# Nanobody mutants against electron transfer flavoprotein subunit beta

The target was electron transfer flavoprotein subunit beta, and the site posed a mixed problem. A positively charged, partly greasy helix ran beside a strand whose backbone was open to hydrogen bonding, with an oily patch close by. A binder had to answer the charge, cover the greasy surface and satisfy the backbone all at once. Structures and scores alike were computed by a prediction model; nobody measured binding.

Target sequence: MSEKFIVMTYRKNRGNLVPGEMRQASNPISAERIAGAMAPRFAGVAAYAVQVDEETGDMTEPRLLARHGEIADLLAA

Starting nanobody, the first baseline: QVQLVESGGGLAKPGGSLRLSCVATGTDFSDSLVGWYRQAPGKDRELVAEIISDDDIYYADSVKGRFTISRDDAKNAVYLQMSDLKSEDTAVYYCNIIDIFKPSGLSDPPGYWGQGTRVTVSS

On the target, the helix carried Ile29, Ser30, Arg33, Ile34 and Ala37, the strand edge ran from Glu21 to Ala25, and the oily patch included Met22, Val52 and Met59. The binder's CDR1 and CDR2 faced mostly the helix, and its long CDR3 followed the strand. Each mutant was built on the current baseline and replaced it only by scoring above it.

1. The first mutant put alanine in place of Leu33 and threonine in place of Tyr58. In the binder's CDR1, Leu33 lay against the target's Ser30 and Ile34; in CDR2, Tyr58 covered the target's Ile29 and Arg33. The mutant scored far below the baseline. Neither new side chain could be placed reliably. Both mutations removed bulk, which probably left the helix less well covered, but their effects can't be separated.

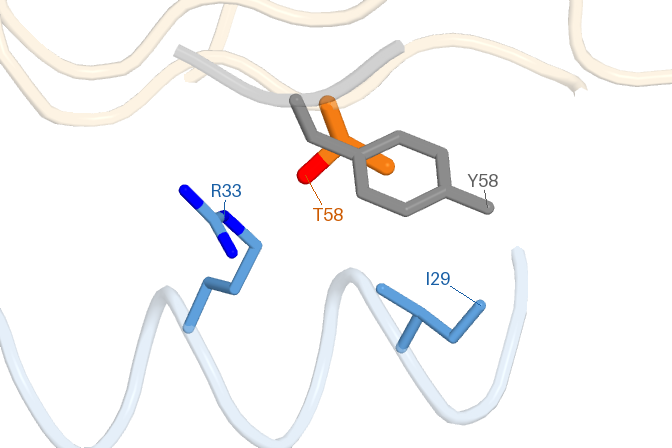
Threonine in place of the binder's Tyr58, near the target's Ile29 and Arg33; old side chain gray, new one orange, target residues blue. Each close-up shows one of several predicted models, with close polar atoms joined by dashes; the text follows the consensus of the predictions, so the two can differ.

2. Next came arginine in place of Glu50, in CDR2. Glu50 formed a salt bridge with the target's Arg33 and a hydrogen bond to its Ser30. With this single mutation the score dropped far below the baseline, and the arginine had no dependable position. The likely reason is charge: a positive side chain would repel Arg33 where a negative one had paired with it.

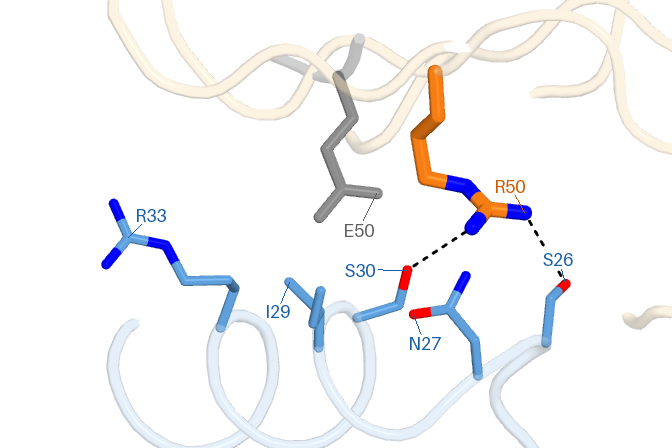
Arginine in place of the binder's Glu50, with the target's Ser30 and Arg33 among the residues drawn.

3. This mutant carried phenylalanine in place of Asp99 and alanine in place of Ser104, both in CDR3. Asp99 only grazed the target's Arg23. Ser104 shared a backbone hydrogen bond with the target's Met22, and its side chain bonded to the backbone of Gln24. The score came out below the baseline, with neither replacement clearly placed. Losing a negative charge near Arg23 may have contributed, though the pair hides which mutation mattered.

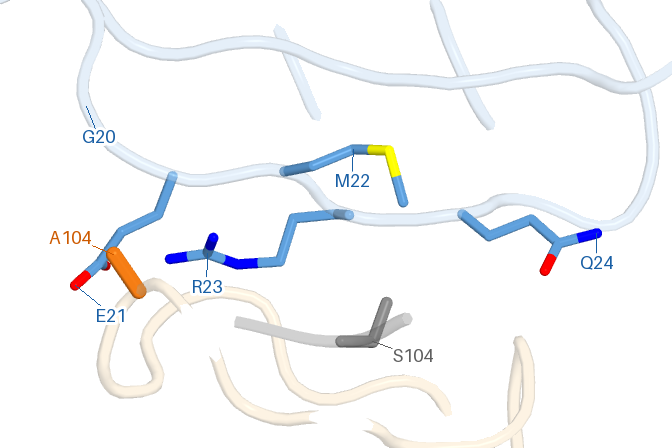
Alanine in place of the binder's Ser104, laid onto the earlier design's pose, near the target's Met22, Arg23 and Gln24.

4. Glycine in place of Leu106 emptied a CDR3 position that had covered the target's Met22, Gln24, Val52 and Met59. The mutant scored level with the baseline, so it was not carried forward. Glycine made no lasting contact. Elsewhere in the binder, Asp99 gained a backbone hydrogen bond to the target's Arg23, while Phe101, Pro103 and Ser104 each lost a contact. These changes don't explain why the score held.

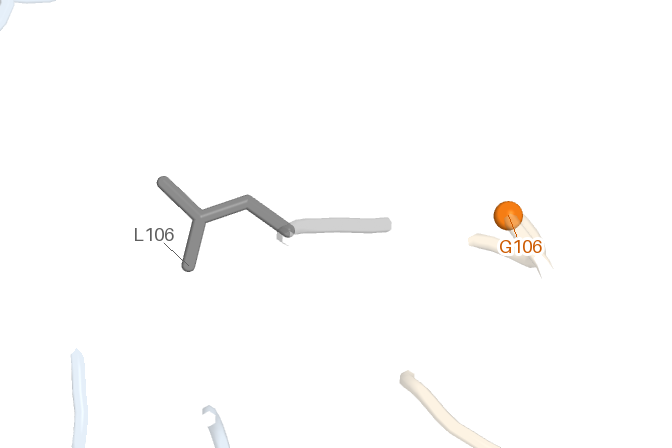
Glycine in place of the binder's Leu106, with the old binder laid onto the new pose; no target residue is close enough to be drawn.

5. Phenylalanine in place of Leu33 tested a larger, aromatic side chain in CDR1, where leucine touched the target's Ser30 and Ile34. The score was below the baseline, and the new ring could not be placed with confidence. Its extra size may have been hard to fit against the helix.

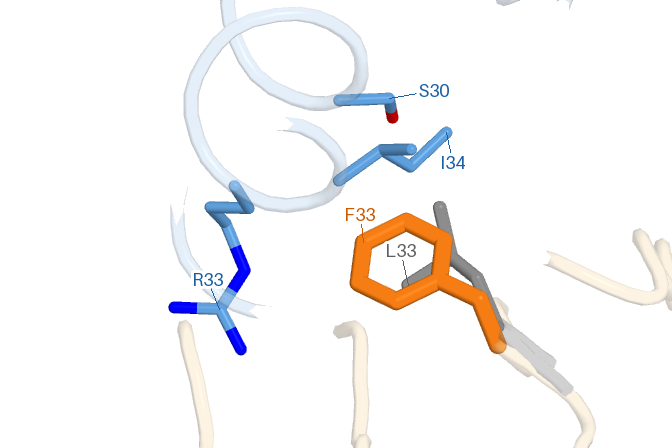
Phenylalanine in place of the binder's Leu33, near the target's Ser30, Arg33 and Ile34.

6. Two tryptophans came together here, in place of Glu50 and Leu106. Glu50 still paired with the target's Arg33, and Leu106 still covered the oily patch around the target's Met22 and Val52. The result was far below the baseline, and the model settled on no clear position for either ring. Tryptophan has no charge to offer Arg33, a probable part of the loss; the share due to position 106 is unknown.

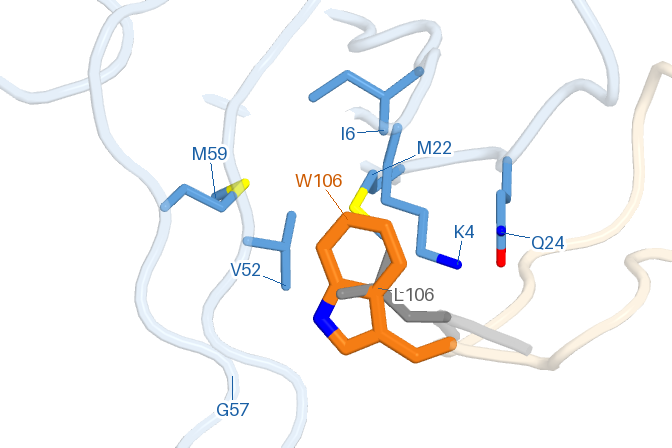
Tryptophan in place of the binder's Leu106, with the target's Met22, Val52 and Met59 among the residues drawn.

7. Valine in place of Ser104 was combined with threonine in place of Gly105. Ser104 held its two hydrogen bonds to the target's Met22 and Gln24, while Gly105 made only slight contact with the same two residues. The mutant scored far above the baseline and became the new one. Val104 kept the backbone bond to Met22, gave up the side-chain bond, and now rested on the target's Arg23. In the binder, Tyr37 and Asp108 gained hydrogen bonds to the target's Ser26 and Gln24. Valine's larger nonpolar surface may have helped, but threonine's part was not isolated.

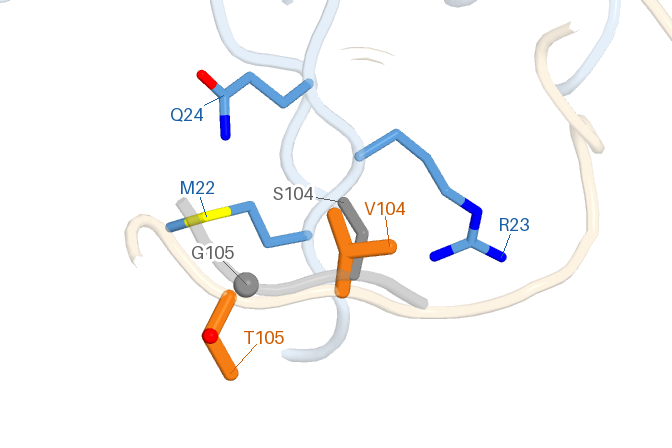
Valine in place of the binder's Ser104 and threonine in place of Gly105, near the target's Met22, Arg23 and Gln24.

8. Arginine in place of Glu50 was tried again, now with glycine in place of Asp56. Both original CDR2 residues formed salt bridges with the target's Arg33. The score fell far below the baseline, and the new contacts were too uncertain to read. The mutant took away two negative charges facing Arg33 and added a positive one, so repulsion is again the likely cause.

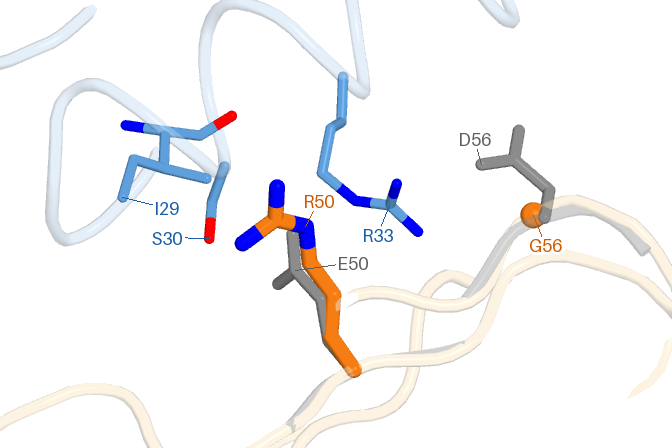
Arginine in place of the binder's Glu50 and glycine in place of Asp56, laid onto the earlier design's pose, near the target's Ser30 and Arg33.

9. Valine in place of Thr105 was a small change in CDR3, at a residue that only brushed the target's Met22 and Gln24. Even so, the mutant scored far below the baseline, without a trustworthy position for valine. The two side chains are similar in size, so the lost hydroxyl group may matter, although the contacts show no direct role for it.

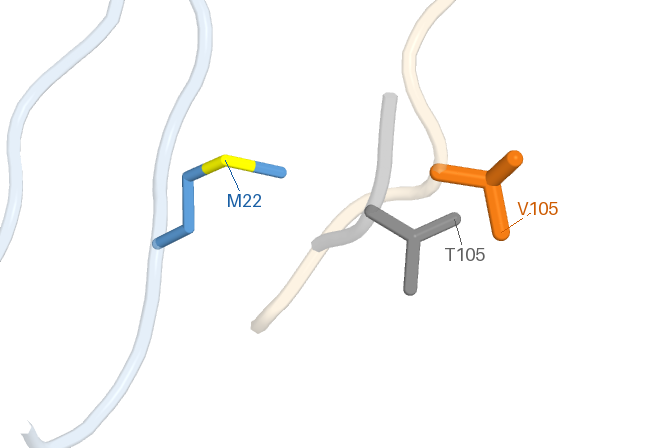
Valine in place of the binder's Thr105, near the target's Met22.

10. Leucine in place of Phe101 was paired with isoleucine in place of Leu106. Phe101 lay on the target's Arg41, and Leu106 on its Met22, Val52 and Met59. This mutant scored above the baseline and replaced it. Leu101 kept its contact. Ile106 kept all of its own, reached the target's Lys4, and added backbone hydrogen bonds to Lys4 and Gln24. Isoleucine preserved the greasy cover, which probably suited the patch, but the gain belongs to the pair.

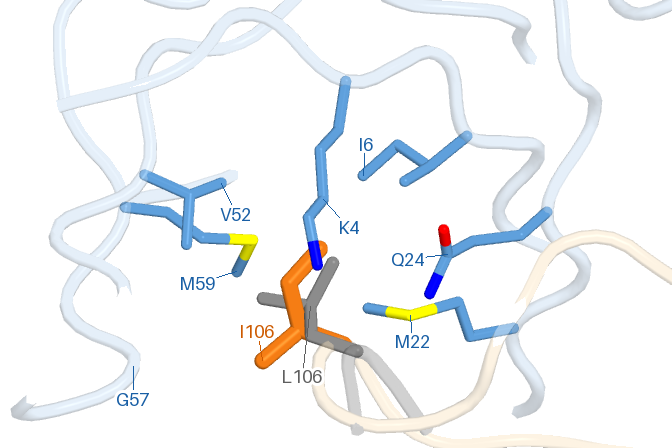
Isoleucine in place of the binder's Leu106, with the target's Lys4, Met22, Val52 and Met59 among the residues drawn.

11. Arginine in place of Ile100 came with alanine in place of Pro110. In CDR3, Ile100 had a backbone hydrogen bond to the target's Arg23 and covered its Ile34 and Met38; Pro110 touched the target's Gln24, Ala25 and Ser26. The score was far below the baseline. Ala110 kept its contacts and Arg100 its backbone bond, but the cover over Ile34 and Met38 was gone. A charged side chain probably suited that greasy spot poorly.

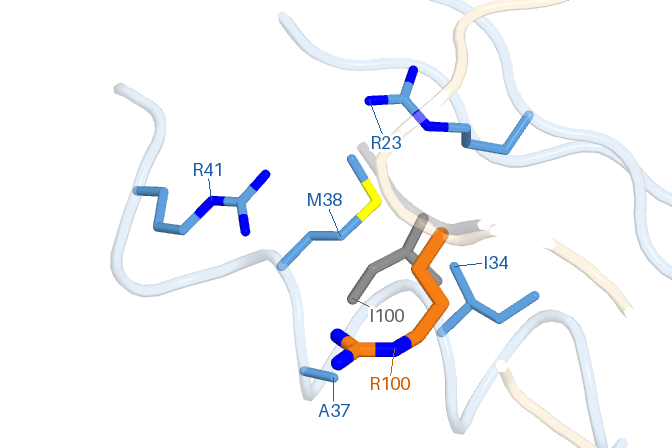
Arginine in place of the binder's Ile100, with the target's Arg23, Ile34 and Met38 among the residues drawn.

12. Glutamine in place of Tyr58 was joined by tyrosine in place of Leu101. Tyr58 covered the target's Ile29 and Arg33, and Leu101 its Arg41. The mutant landed far below the baseline, with both replacements poorly defined. Glutamine lacks the broad aromatic ring that had covered Arg33, a plausible factor, though tyrosine at 101 may also have cost something.

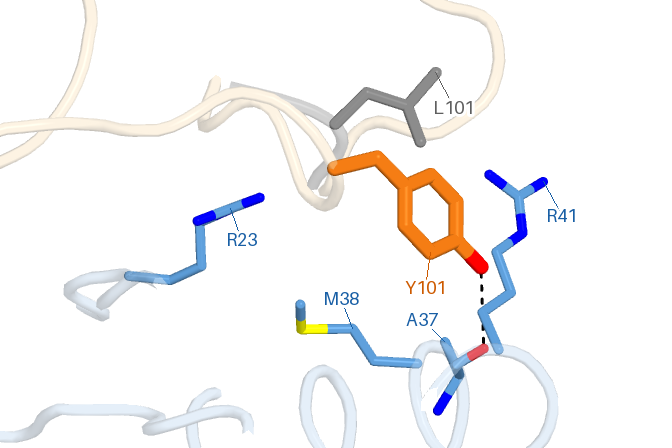
Tyrosine in place of the binder's Leu101, with the target's Arg23, Met38 and Arg41 among the residues drawn.

13. Leucine in place of Lys102 was a single CDR3 mutation. The lysine's contact was a backbone hydrogen bond to the target's Arg23, which leucine could in principle also make. Still, the score sank far below the baseline, and leucine's position stayed unclear. The contacts offer no explanation.

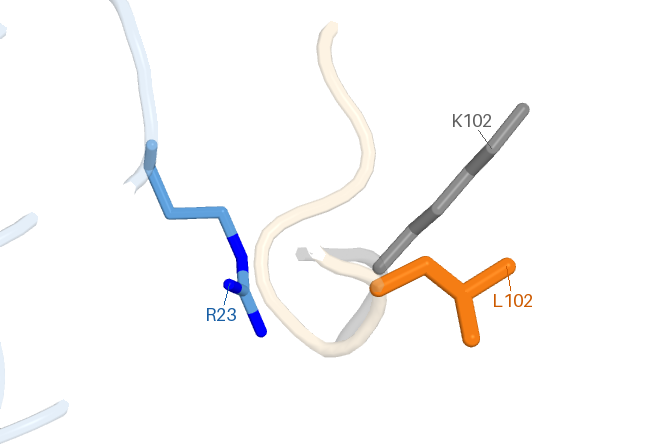
Leucine in place of the binder's Lys102, near the target's Arg23.

14. Leucine in place of Ile100 swapped one greasy side chain for another of equal size, over the target's Ile34 and Met38. The mutant scored above the baseline and took its place. Leu100 kept the backbone hydrogen bond to the target's Arg23 and the contact with Ile34, but lost Met38. The binder's Asp31 also lost its salt bridge with the target's Arg41. With fewer contacts listed, the gain remains unexplained.

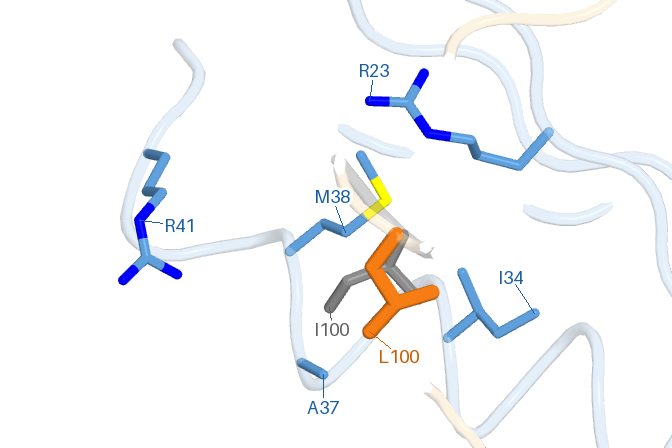
Leucine in place of the binder's Ile100, with the target's Arg23, Ile34 and Met38 among the residues drawn.

15. Glycine in place of Asp54 was combined with arginine in place of Lys102. Asp54, in CDR2, had no lasting contact, and Lys102 only skimmed the target's Met22 and Arg23. The score was far below the baseline, even though Arg102 formed a backbone hydrogen bond to Arg23 and the binder's Asp108 gained a salt bridge with the target's Lys4. Ile98 lost its contacts with the target's Ala25 and Ile34. Nothing here clearly accounts for so large a drop.

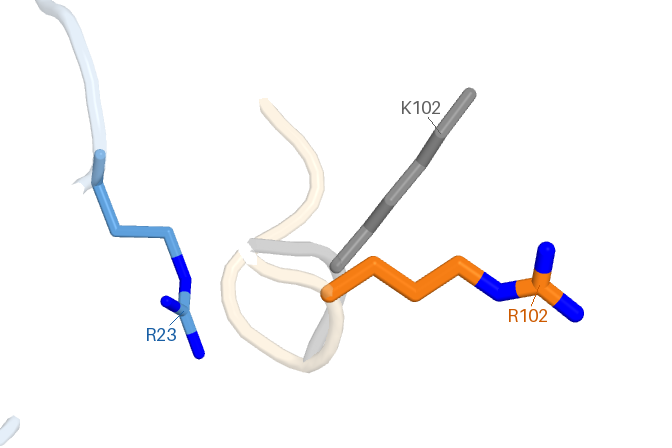
Arginine in place of the binder's Lys102, near the target's Arg23.

16. Asparagine in place of Val104 returned a polar side chain to the position that shared a backbone hydrogen bond with the target's Met22 and rested on its Arg23. The mutant scored far below the baseline. Asn104 kept both contacts and added a side-chain bond to the backbone of the target's Gln24, but Thr105 and Ile106 lost their backbone bonds to Gln24. The extra polarity probably suited this spot less well than valine's greasy surface.

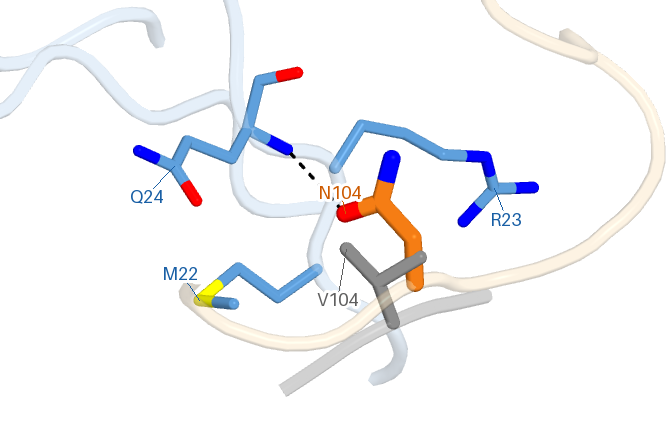
Asparagine in place of the binder's Val104, near the target's Met22, Arg23 and Gln24.

17. Glycine in place of Glu50 came with glutamine in place of Tyr58. Glu50 still paired with the target's Arg33, and Tyr58 still covered Arg33 and Ile29. Once more the score was far below the baseline, with neither new residue reliably placed. Glycine has no charge to pair with Arg33, which probably hurt, but the loss can't be divided between the two mutations.

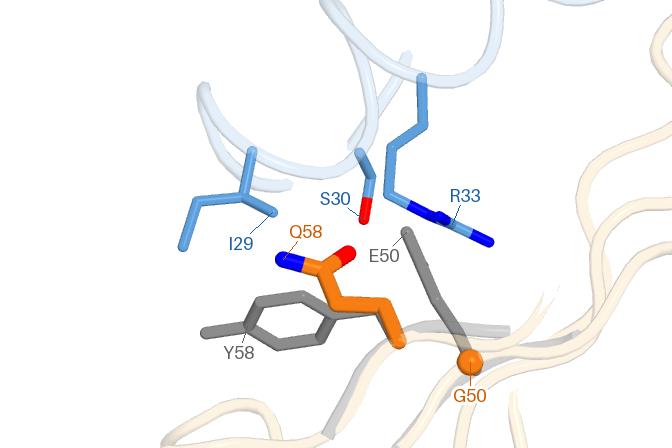
Glycine in place of the binder's Glu50 and glutamine in place of Tyr58, laid onto the earlier design's pose, near the target's Ile29, Ser30 and Arg33.

The best design was therefore the mutant from paragraph 14, which scored far above the starting nanobody. It carried Leu100, Leu101, Val104, Thr105 and Ile106.

Final sequence: QVQLVESGGGLAKPGGSLRLSCVATGTDFSDSLVGWYRQAPGKDRELVAEIISDDDIYYADSVKGRFTISRDDAKNAVYLQMSDLKSEDTAVYYCNIIDLLKPVTISDPPGYWGQGTRVTVSS

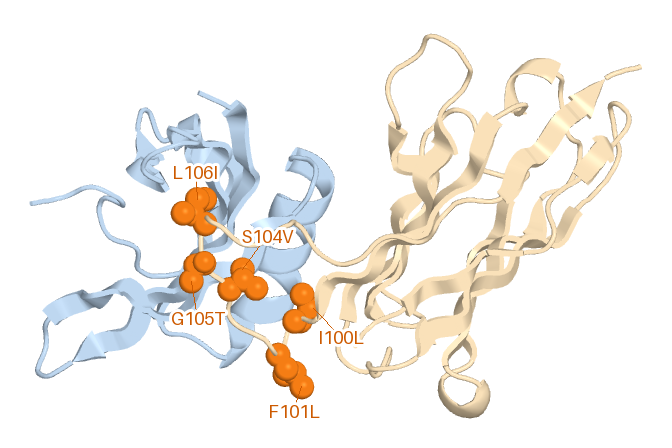
The whole final complex, target pale blue and binder pale orange, with the side chains that differ from the start as orange spheres.

**What this target wants from a binder**

The predictions favored a negative charge facing the target's Arg33. Glu50 was the clearest case: arginine alone scored far below it, and every other replacement, though paired with a second mutation, did too. Asp56 made the same kind of salt bridge but was tested only alongside a change at 50. Tyr58 was best left aromatic, though it too was never changed alone.

Leu33 seemed to need a middling greasy side chain, since phenylalanine scored lower and alanine, in a pair, far lower. At 100, leucine scored above isoleucine, and arginine, also in a pair, was strongly disfavored. Along the strand, position 104 favored valine over asparagine, and threonine at 105 scored far above valine. Position 106 accepted isoleucine as part of a winning pair, yet glycine had cost nothing in the starting design, so its side chain may matter less than its contacts suggest. Lys102 was best left alone, for reasons the contacts don't show.

The main things to avoid were positive or uncharged side chains opposite Arg33, and charge over the greasy part of the helix.